A tyrosine on an exposed β-strand offers a broad aromatic face amid the many acidic side chains of this site. It belongs to the target, a YbjN domain-containing protein from Rhodovulum, and its partner is a 92-residue helical minibinder. All structures and binding outcomes described here are computed predictions, not measurements.

Target sequence: MKRLVHALWALPLAAQAASADVIASDPDSVLKALQSKGLAATMETDDLGDPKIVSHLTGDSNTEFIVLFYGCTDNVDCSSVQFYVAYDMKDPVTALKMNQWNREWLFTKATLDDEGDPGLEMDVILAKPGIDKKLFMTTIDIWQQSIDAFEDYIDW

Starting binder: QESEVAREMKAGLRERLASSTDPEERAALIRFLEKFEETGSSRGVPKEDTIALARPLKKAANEEGNMLAAALLRPAKIILELNAPGGPSNSR

Computed backbone of the complex, before any changes:
Amino acid sequence: MKRLVHALWALPLAAQAASADVIASDPDSVLKALQSKGLAATMETDDLGDPKIVSHLTGDSNTEFIVLFYGCTDNVDCSSVQFYVAYDMKDPVTALKMNQWNREWLFTKATLDDEGDPGLEMDVILAKPGIDKKLFMTTIDIWQQSIDAFEDYIDW
Amino acid sequence: QESEVAREMKAGLRERLASSTDPEERAALIRFLEKFEETGSSRGVPKEDTIALARPLKKAANEEGNMLAAALLRPAKIILELNAPGGPSNSR
Repeated sequence: MKRLVHALWALPLAAQAASADVIASDPDSVLKALQSKGLAATMETDDLGDPKIVSHLTGDSNTEFIVLFYGCTDNVDCSSVQFYVAYDMKDPVTALKMNQWNREWLFTKATLDDEGDPGLEMDVILAKPGIDKKLFMTTIDIWQQSIDAFEDYIDW
Repeated sequence: QESEVAREMKAGLRERLASSTDPEERAALIRFLEKFEETGSSRGVPKEDTIALARPLKKAANEEGNMLAAALLRPAKIILELNAPGGPSNSR
């Protein structure tokens, strides 16, 4: 009787290891998550040899954004990603306008480049053990909604 | 005229130069700052000089084992992307 109880308790624990779907050390997991949202997405290599993804929003805007990989060792085993979009504005945007966004909105960071053009960034930790694919799908939804809101905010 | 962001970016790079002990990093910082000052924009810095700056910063961050020590790596990657043909900058 005591040996049957030990065998029953051992089996359920082995099934718990299979849940993490998206991790920066596997750039294809990020690419496939974007593609499963229906976004056009292509794997590339940045000028430092690290992975990079180029993607686009769906819909009328067709806004282009990138996913940069950080925390890489010899261009592999990366630990985080940054979603990034930028806009070449006719008129310069003020740093105060970016700061107002940053105070009023969650999840994203608004910045200016050194020519006064705005950009939007979202950093995501994807180190071991990674994150569940459904959680990453929500992360992509937040990014898309943030771009839409930001474009209205900067009068794009 | 020099933007506020350009002024603050140069100040940050000069601070890093003052604290750097790596000869490769120091040489890359000096060259980047010289080209930045000459042209007034990071877009006027040759791609090779931006790559040369980013490489030792990436190496230093890895050796320190602190992802926050890589603070200058993000600006260099963004400059490289914004200056690339067909980069992520949307236009009208």

That tyrosine, the target's Tyr70, meets Leu73, Arg74 and Lys77 on the binder's fourth helix. The binder's first helix and its loop around Ser42 contact the target's Asp113, Asp114 and Glu115, while its tail runs alongside the target's Ala86. Each variant carries swaps in the binder and is compared with the parent, the best design up to that point.

G44E+P88F is superior by the score and becomes the parent. In the tail, Pro88 touched only the target's Ile66, whereas Phe88 spreads across Glu64, Phe65, Ile66, Tyr84, Val85 and Ala86. Glu44 brings a loop position with no steady contact near the target's like-charged Glu115. The broader packing looks the likelier benefit, but neither swap is tested alone.

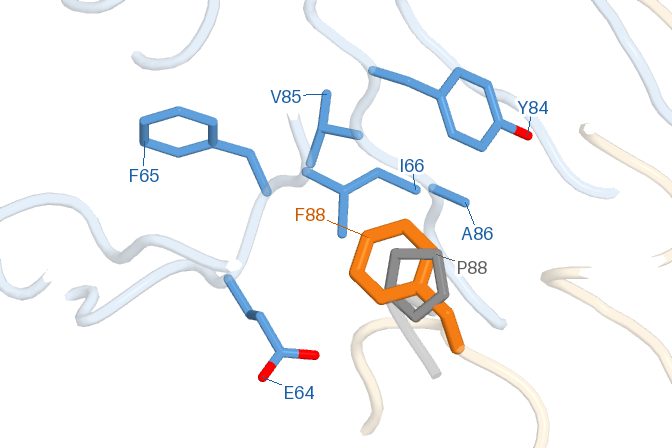
P88F beside target residues Glu64 to Ile66 and Tyr84 to Ala86, with the old side chain gray, the new one orange and the target blue. In every panel, a dashed line is a polar contact in that particular model; the description keeps to bonds found in a majority of the models.

G12S+A76L is also superior, and both swaps carry forward. Neither position, in the first and fourth helices, touches the target steadily before or after. Elsewhere the binder's Asn62 gains packing on the target's Gly71, and Arg74 loses its salt bridge to the target's Glu121. These shifts do not clearly explain the gain.

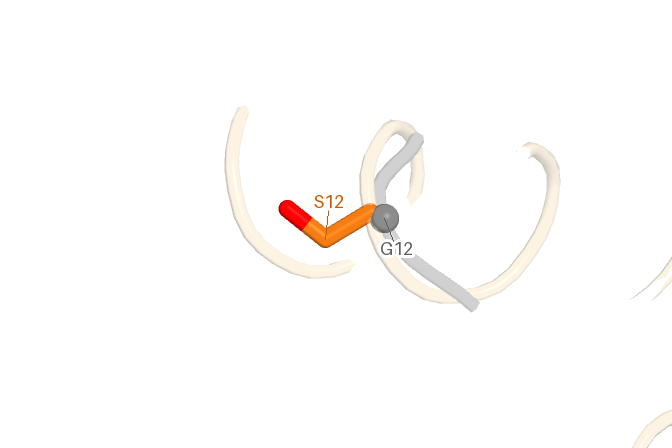
G12S, with no target residue close enough to draw.

S41H+R43H scores level with the parent, which stays. Loop position 41 only grazes the target either way. Arg43 formed salt bridges with the target's Asp113 and Glu115; His43 instead hydrogen-bonds to Asp114 and Glu115, which may be adequate compensation.

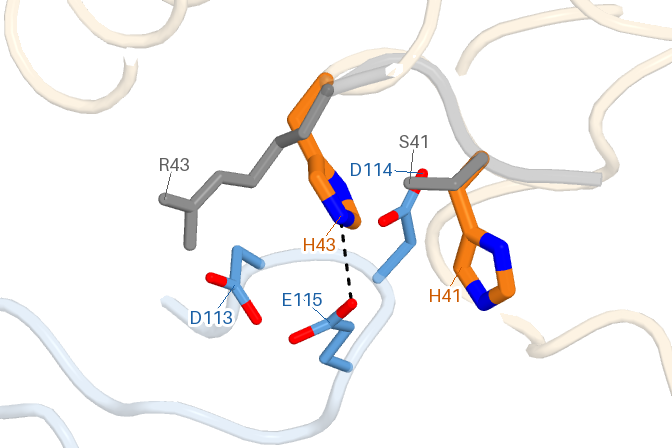
R43H and S41H near the target's Asp113, Asp114 and Glu115.

A6Y makes no appreciable difference and is dropped. In the first helix, Ala6 rested against the target's Asp114, and the much larger tyrosine only brushes it.

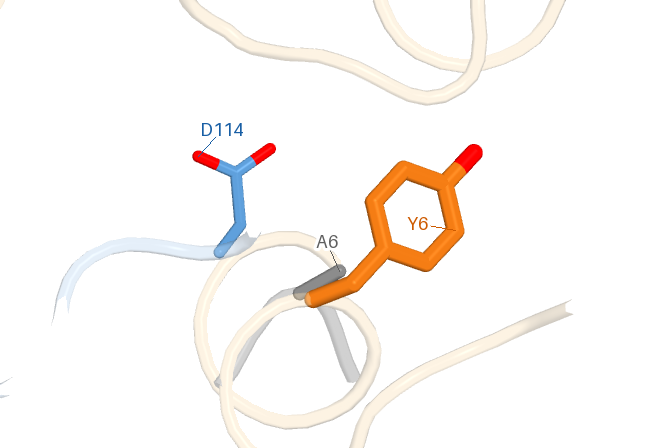
A6Y near the target's Asp114.

I51L+S89V ties with the parent and is not kept. Either side chain at 51, in the third helix, lies against the target's Asp47. In the tail, Val89 trades serine's hydrogen bond to the backbone of the target's Asp88 for packing on Ala86, Tyr87 and Asp88, while the binder's Phe88 loses touch with Ala86.

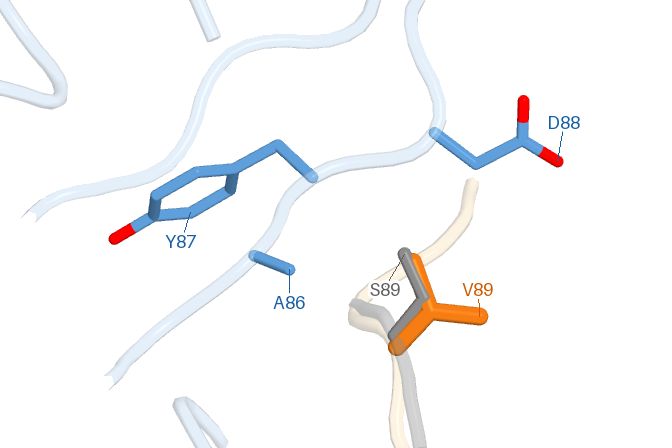
S89V beside the target's Ala86, Tyr87 and Asp88.

R43W+L73V is inferior by the score. Trp43 lies against the target's Asp113 and Asp114 without arginine's salt bridges, and the binder's Val5 loses contact with both. The shorter Val73 still reaches the target's Tyr70. A bulky ring may suit the acidic patch less than arginine or histidine does, though the valine could equally be responsible.

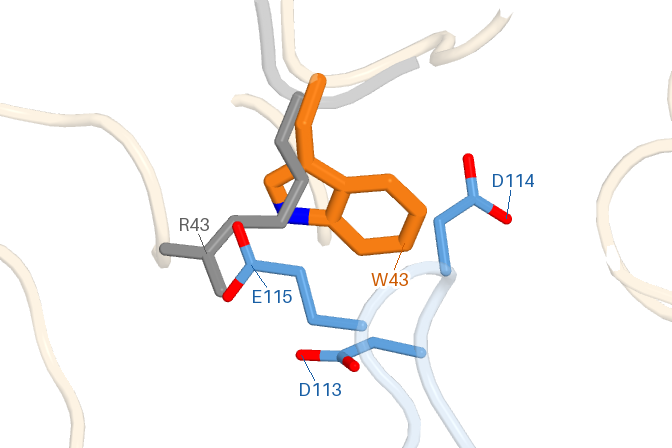
R43W near the target's Asp113, Asp114 and Glu115.

F36K+E81Q likewise proves inferior. In the second helix, Lys36 forms a salt bridge with the target's Asp114, which phenylalanine hardly reached. In the fourth, Gln81 keeps glutamate's packing on the target's Lys52, Ile66 and Leu68 but reduces the salt bridge with Lys52 to a hydrogen bond. One ion pair replaces another, and the cost cannot be assigned to either swap.

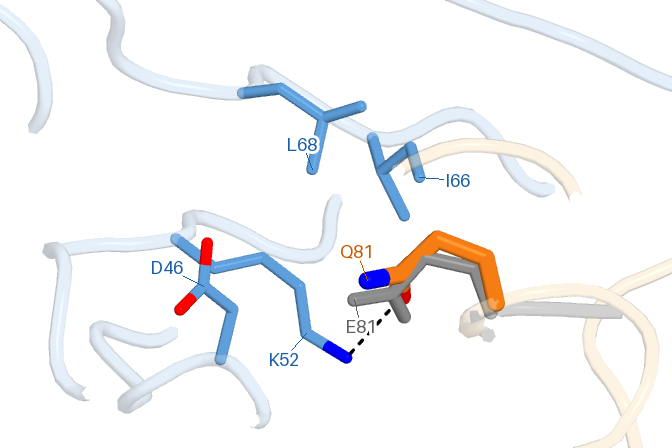
E81Q among the target's Asp46, Lys52, Ile66 and Leu68.

F88D leaves the score essentially unchanged, and the parent keeps Phe88. Aspartate gives up all the ring's packing and sits near the target's negatively charged Glu64. The contacts do not explain this tolerance, which weakens the idea that aromatic packing drove the gain from G44E+P88F.

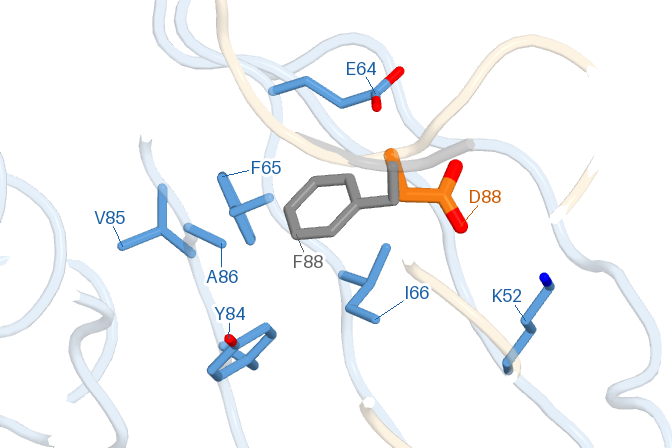
F88D near the target's Lys52, Glu64 to Ile66 and Tyr84 to Ala86.

I78L+E81Q is inferior to the parent. Leu78, in the fourth helix, packs against the target's Tyr84 as isoleucine did. Gln81 again hydrogen-bonds to the target's Lys52 in place of a salt bridge, and the binder's Leu73 slips off the target's Tyr70. Glutamine is common to two setbacks, which makes it suspect without isolating it.

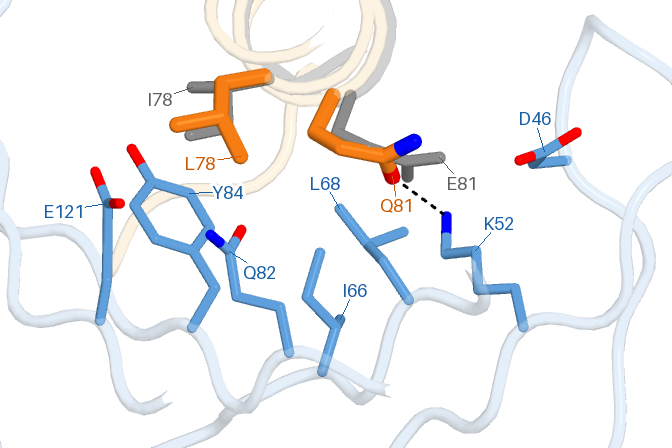
E81Q and I78L with target residues including Lys52, Ile66, Leu68 and Tyr84.

P75L is superior by the score and becomes the new parent. Neither residue makes steady contact with the target, but the binder's Met9 and Phe36 now pack on the target's Asp114, and Lys77 on its Asp46. Proline lacks a backbone amide hydrogen, so replacing it may regularize the fourth helix and seat the binder better.

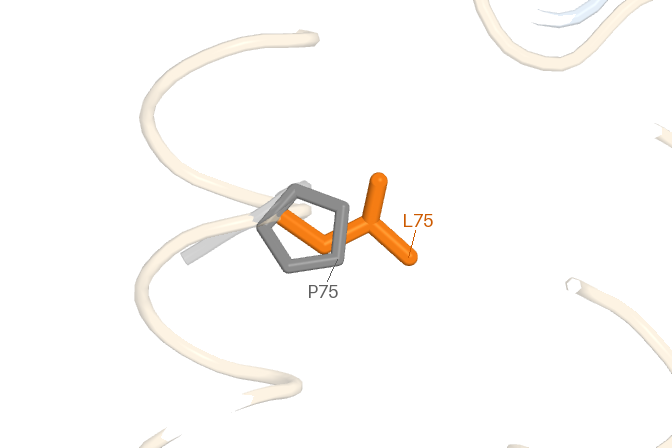
P75L, with no target residue close enough to draw.

With I51H+R74M, the design is inferior. His51 leans on the target's Leu48, where isoleucine met Asp47. Met74 preserves packing on the target's Tyr70 but cannot make the salt bridge that arginine had formed with Asp123. Losing a cation against this acidic surface is a plausible cost, although both swaps may contribute.

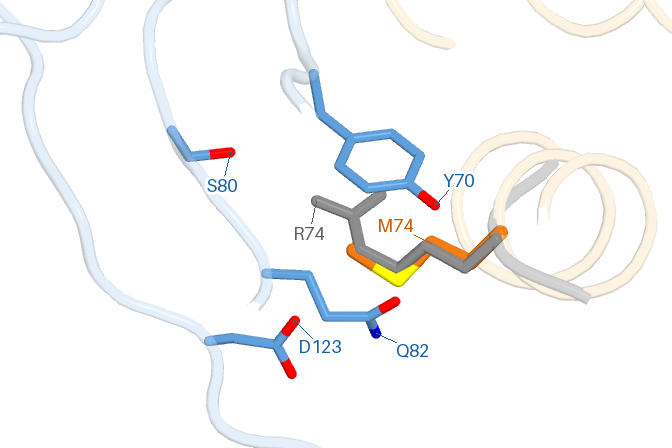
R74M near the target's Tyr70, Ser80, Gln82 and Asp123.

S42G+L73A also comes out inferior. In the loop, Gly42 keeps the backbone hydrogen bond to the target's Asp114 but loses the one from serine's hydroxyl. Ala73 is too short to stay on the target's Tyr70. Both variants that shrink Leu73 fare worse, though each carries a second swap.

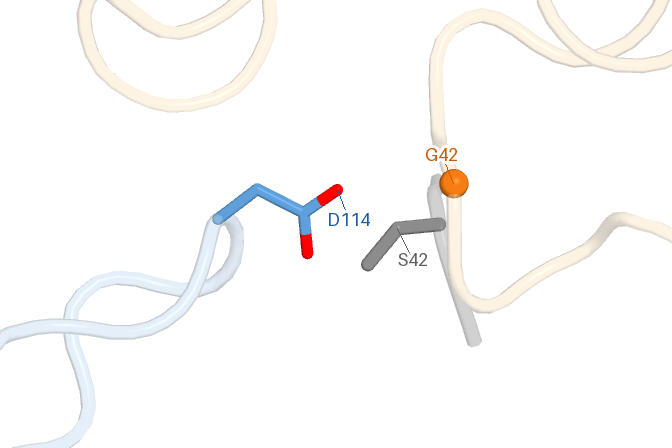
S42G beside the target's Asp114.

A6P+K77Q is far inferior by the score. Lys77 bridged the target's Asp46 and Asp50 and hydrogen-bonded to the backbone of Phe69. Gln77 still packs on Leu48 and Tyr70, but those polar links dwindle to a hydrogen bond with Asp46. Pro6 presses on the target's Asp114, while the binder's Ser3, Met9 and Phe36 lose hold of it. The lost charge probably matters, but proline may also disturb the first helix.

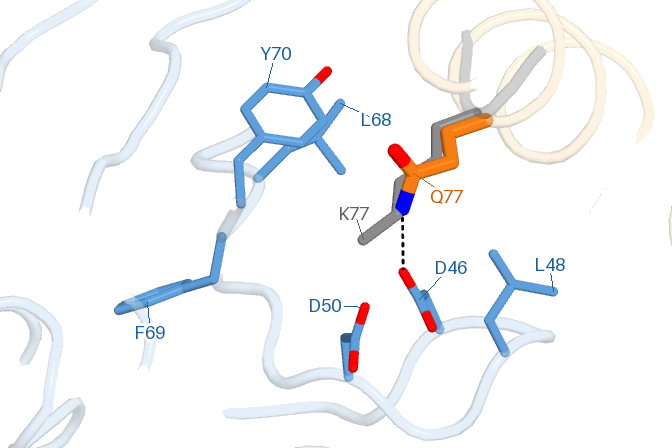
K77Q among the target's Asp46, Leu48, Asp50 and Leu68 to Tyr70.

I78L+S89M is on a par with the parent and is set aside. Leu78 preserves packing on the target's Tyr84 and Glu121. Met89 gives up serine's hydrogen bond and covers the target's Glu64, Ile66, Tyr84 and Val85, as the binder's Phe88 withdraws from part of that patch. The two neighbours appear to compete for one surface.

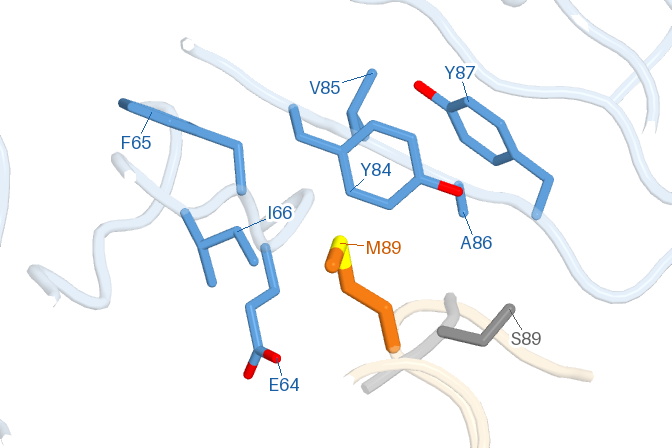
S89M near the target's Glu64 to Ile66 and Tyr84 to Tyr87.

For A6R the score hardly moves, so alanine stays. Arginine, like alanine in this parent, only skims the target's Asp114 and forms no salt bridge. A nearby opposite charge does not guarantee an ion pair.

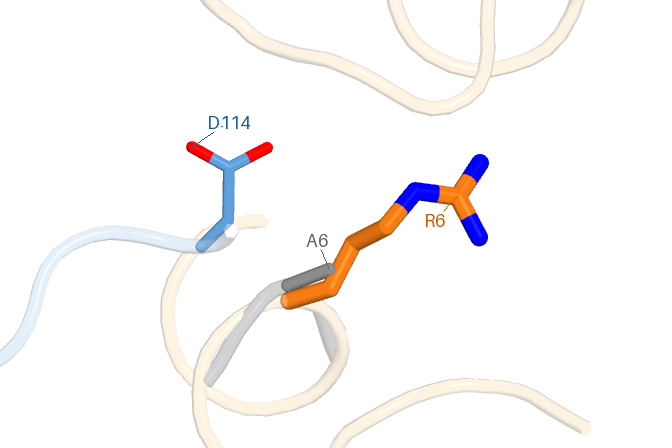
A6R near the target's Asp114.

V5I+L80S is neither superior nor inferior, and is not adopted. Ile5 covers the target's Leu112, Asp113 and Asp114 just as valine did. In the fourth helix, Ser80 hydrogen-bonds to the target's Asp47, which leucine scarcely touched, with no net benefit to the pair.

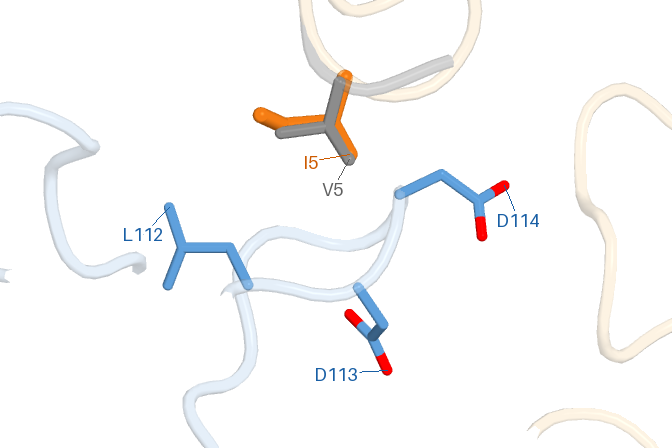
V5I beside the target's Leu112, Asp113 and Asp114.

E81S scores about the same as the parent, which is retained. Serine loses the salt bridge to the target's Lys52 and nearly all the packing on Lys52, Ile66 and Leu68. That bridge therefore seems dispensable, and its loss alone is a poor explanation for the two E81Q setbacks.

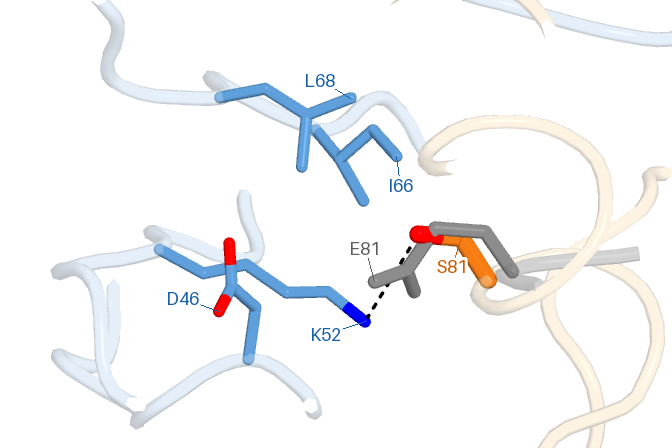
E81S near the target's Asp46, Lys52, Ile66 and Leu68.

The best design overall is the parent established by P75L, carrying G12S+G44E+P75L+A76L+P88F. It is far superior to the starting binder by the score, and its interface is predicted with confidence.

Final binder: QESEVAREMKASLRERLASSTDPEERAALIRFLEKFEETGSSREVPKEDTIALARPLKKAANEEGNMLAAALLRLLKIILELNAPGGFSNSR

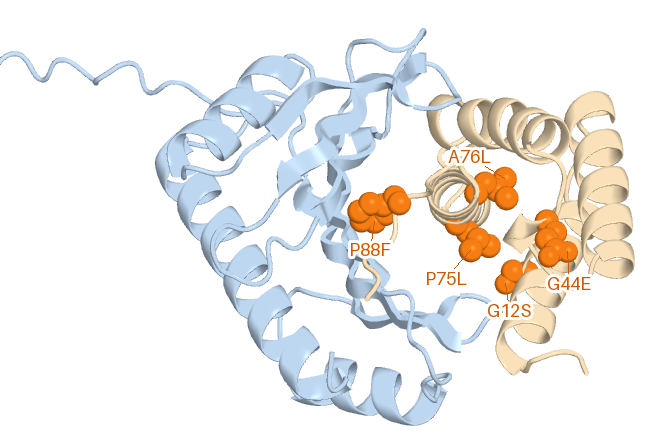
The final complex, with the target pale blue, the binder pale orange and side chains that differ from the start as orange spheres.

The predictions favor a binder that answers this acidic surface with well-placed cations and hydrogen-bond donors. Binder position 77 appears to need lysine, reaching the target's Asp46 and Asp50. Around the target's Tyr70, the favored arrangement is leucine at 73 and arginine at 74, the latter also pairing with Asp123. The target's Asp113 to Glu115 patch suits serine at 42, arginine or histidine at 43, and valine or isoleucine at 5. These preferences all rest on paired swaps.

Isoleucine or leucine at binder position 78 covers the target's Tyr84. Positions 81, 88 and 89 tolerate quite different side chains, and bulk or charge at 6 adds nothing. Away from the contact surface, the predictions prefer leucine to proline at 75, the only gain traced to a single swap. They caution, again from paired swaps, against neutralizing Lys77 or Arg74, shrinking Leu73, and placing proline at 6, glycine at 42, tryptophan at 43 or glutamine at 81.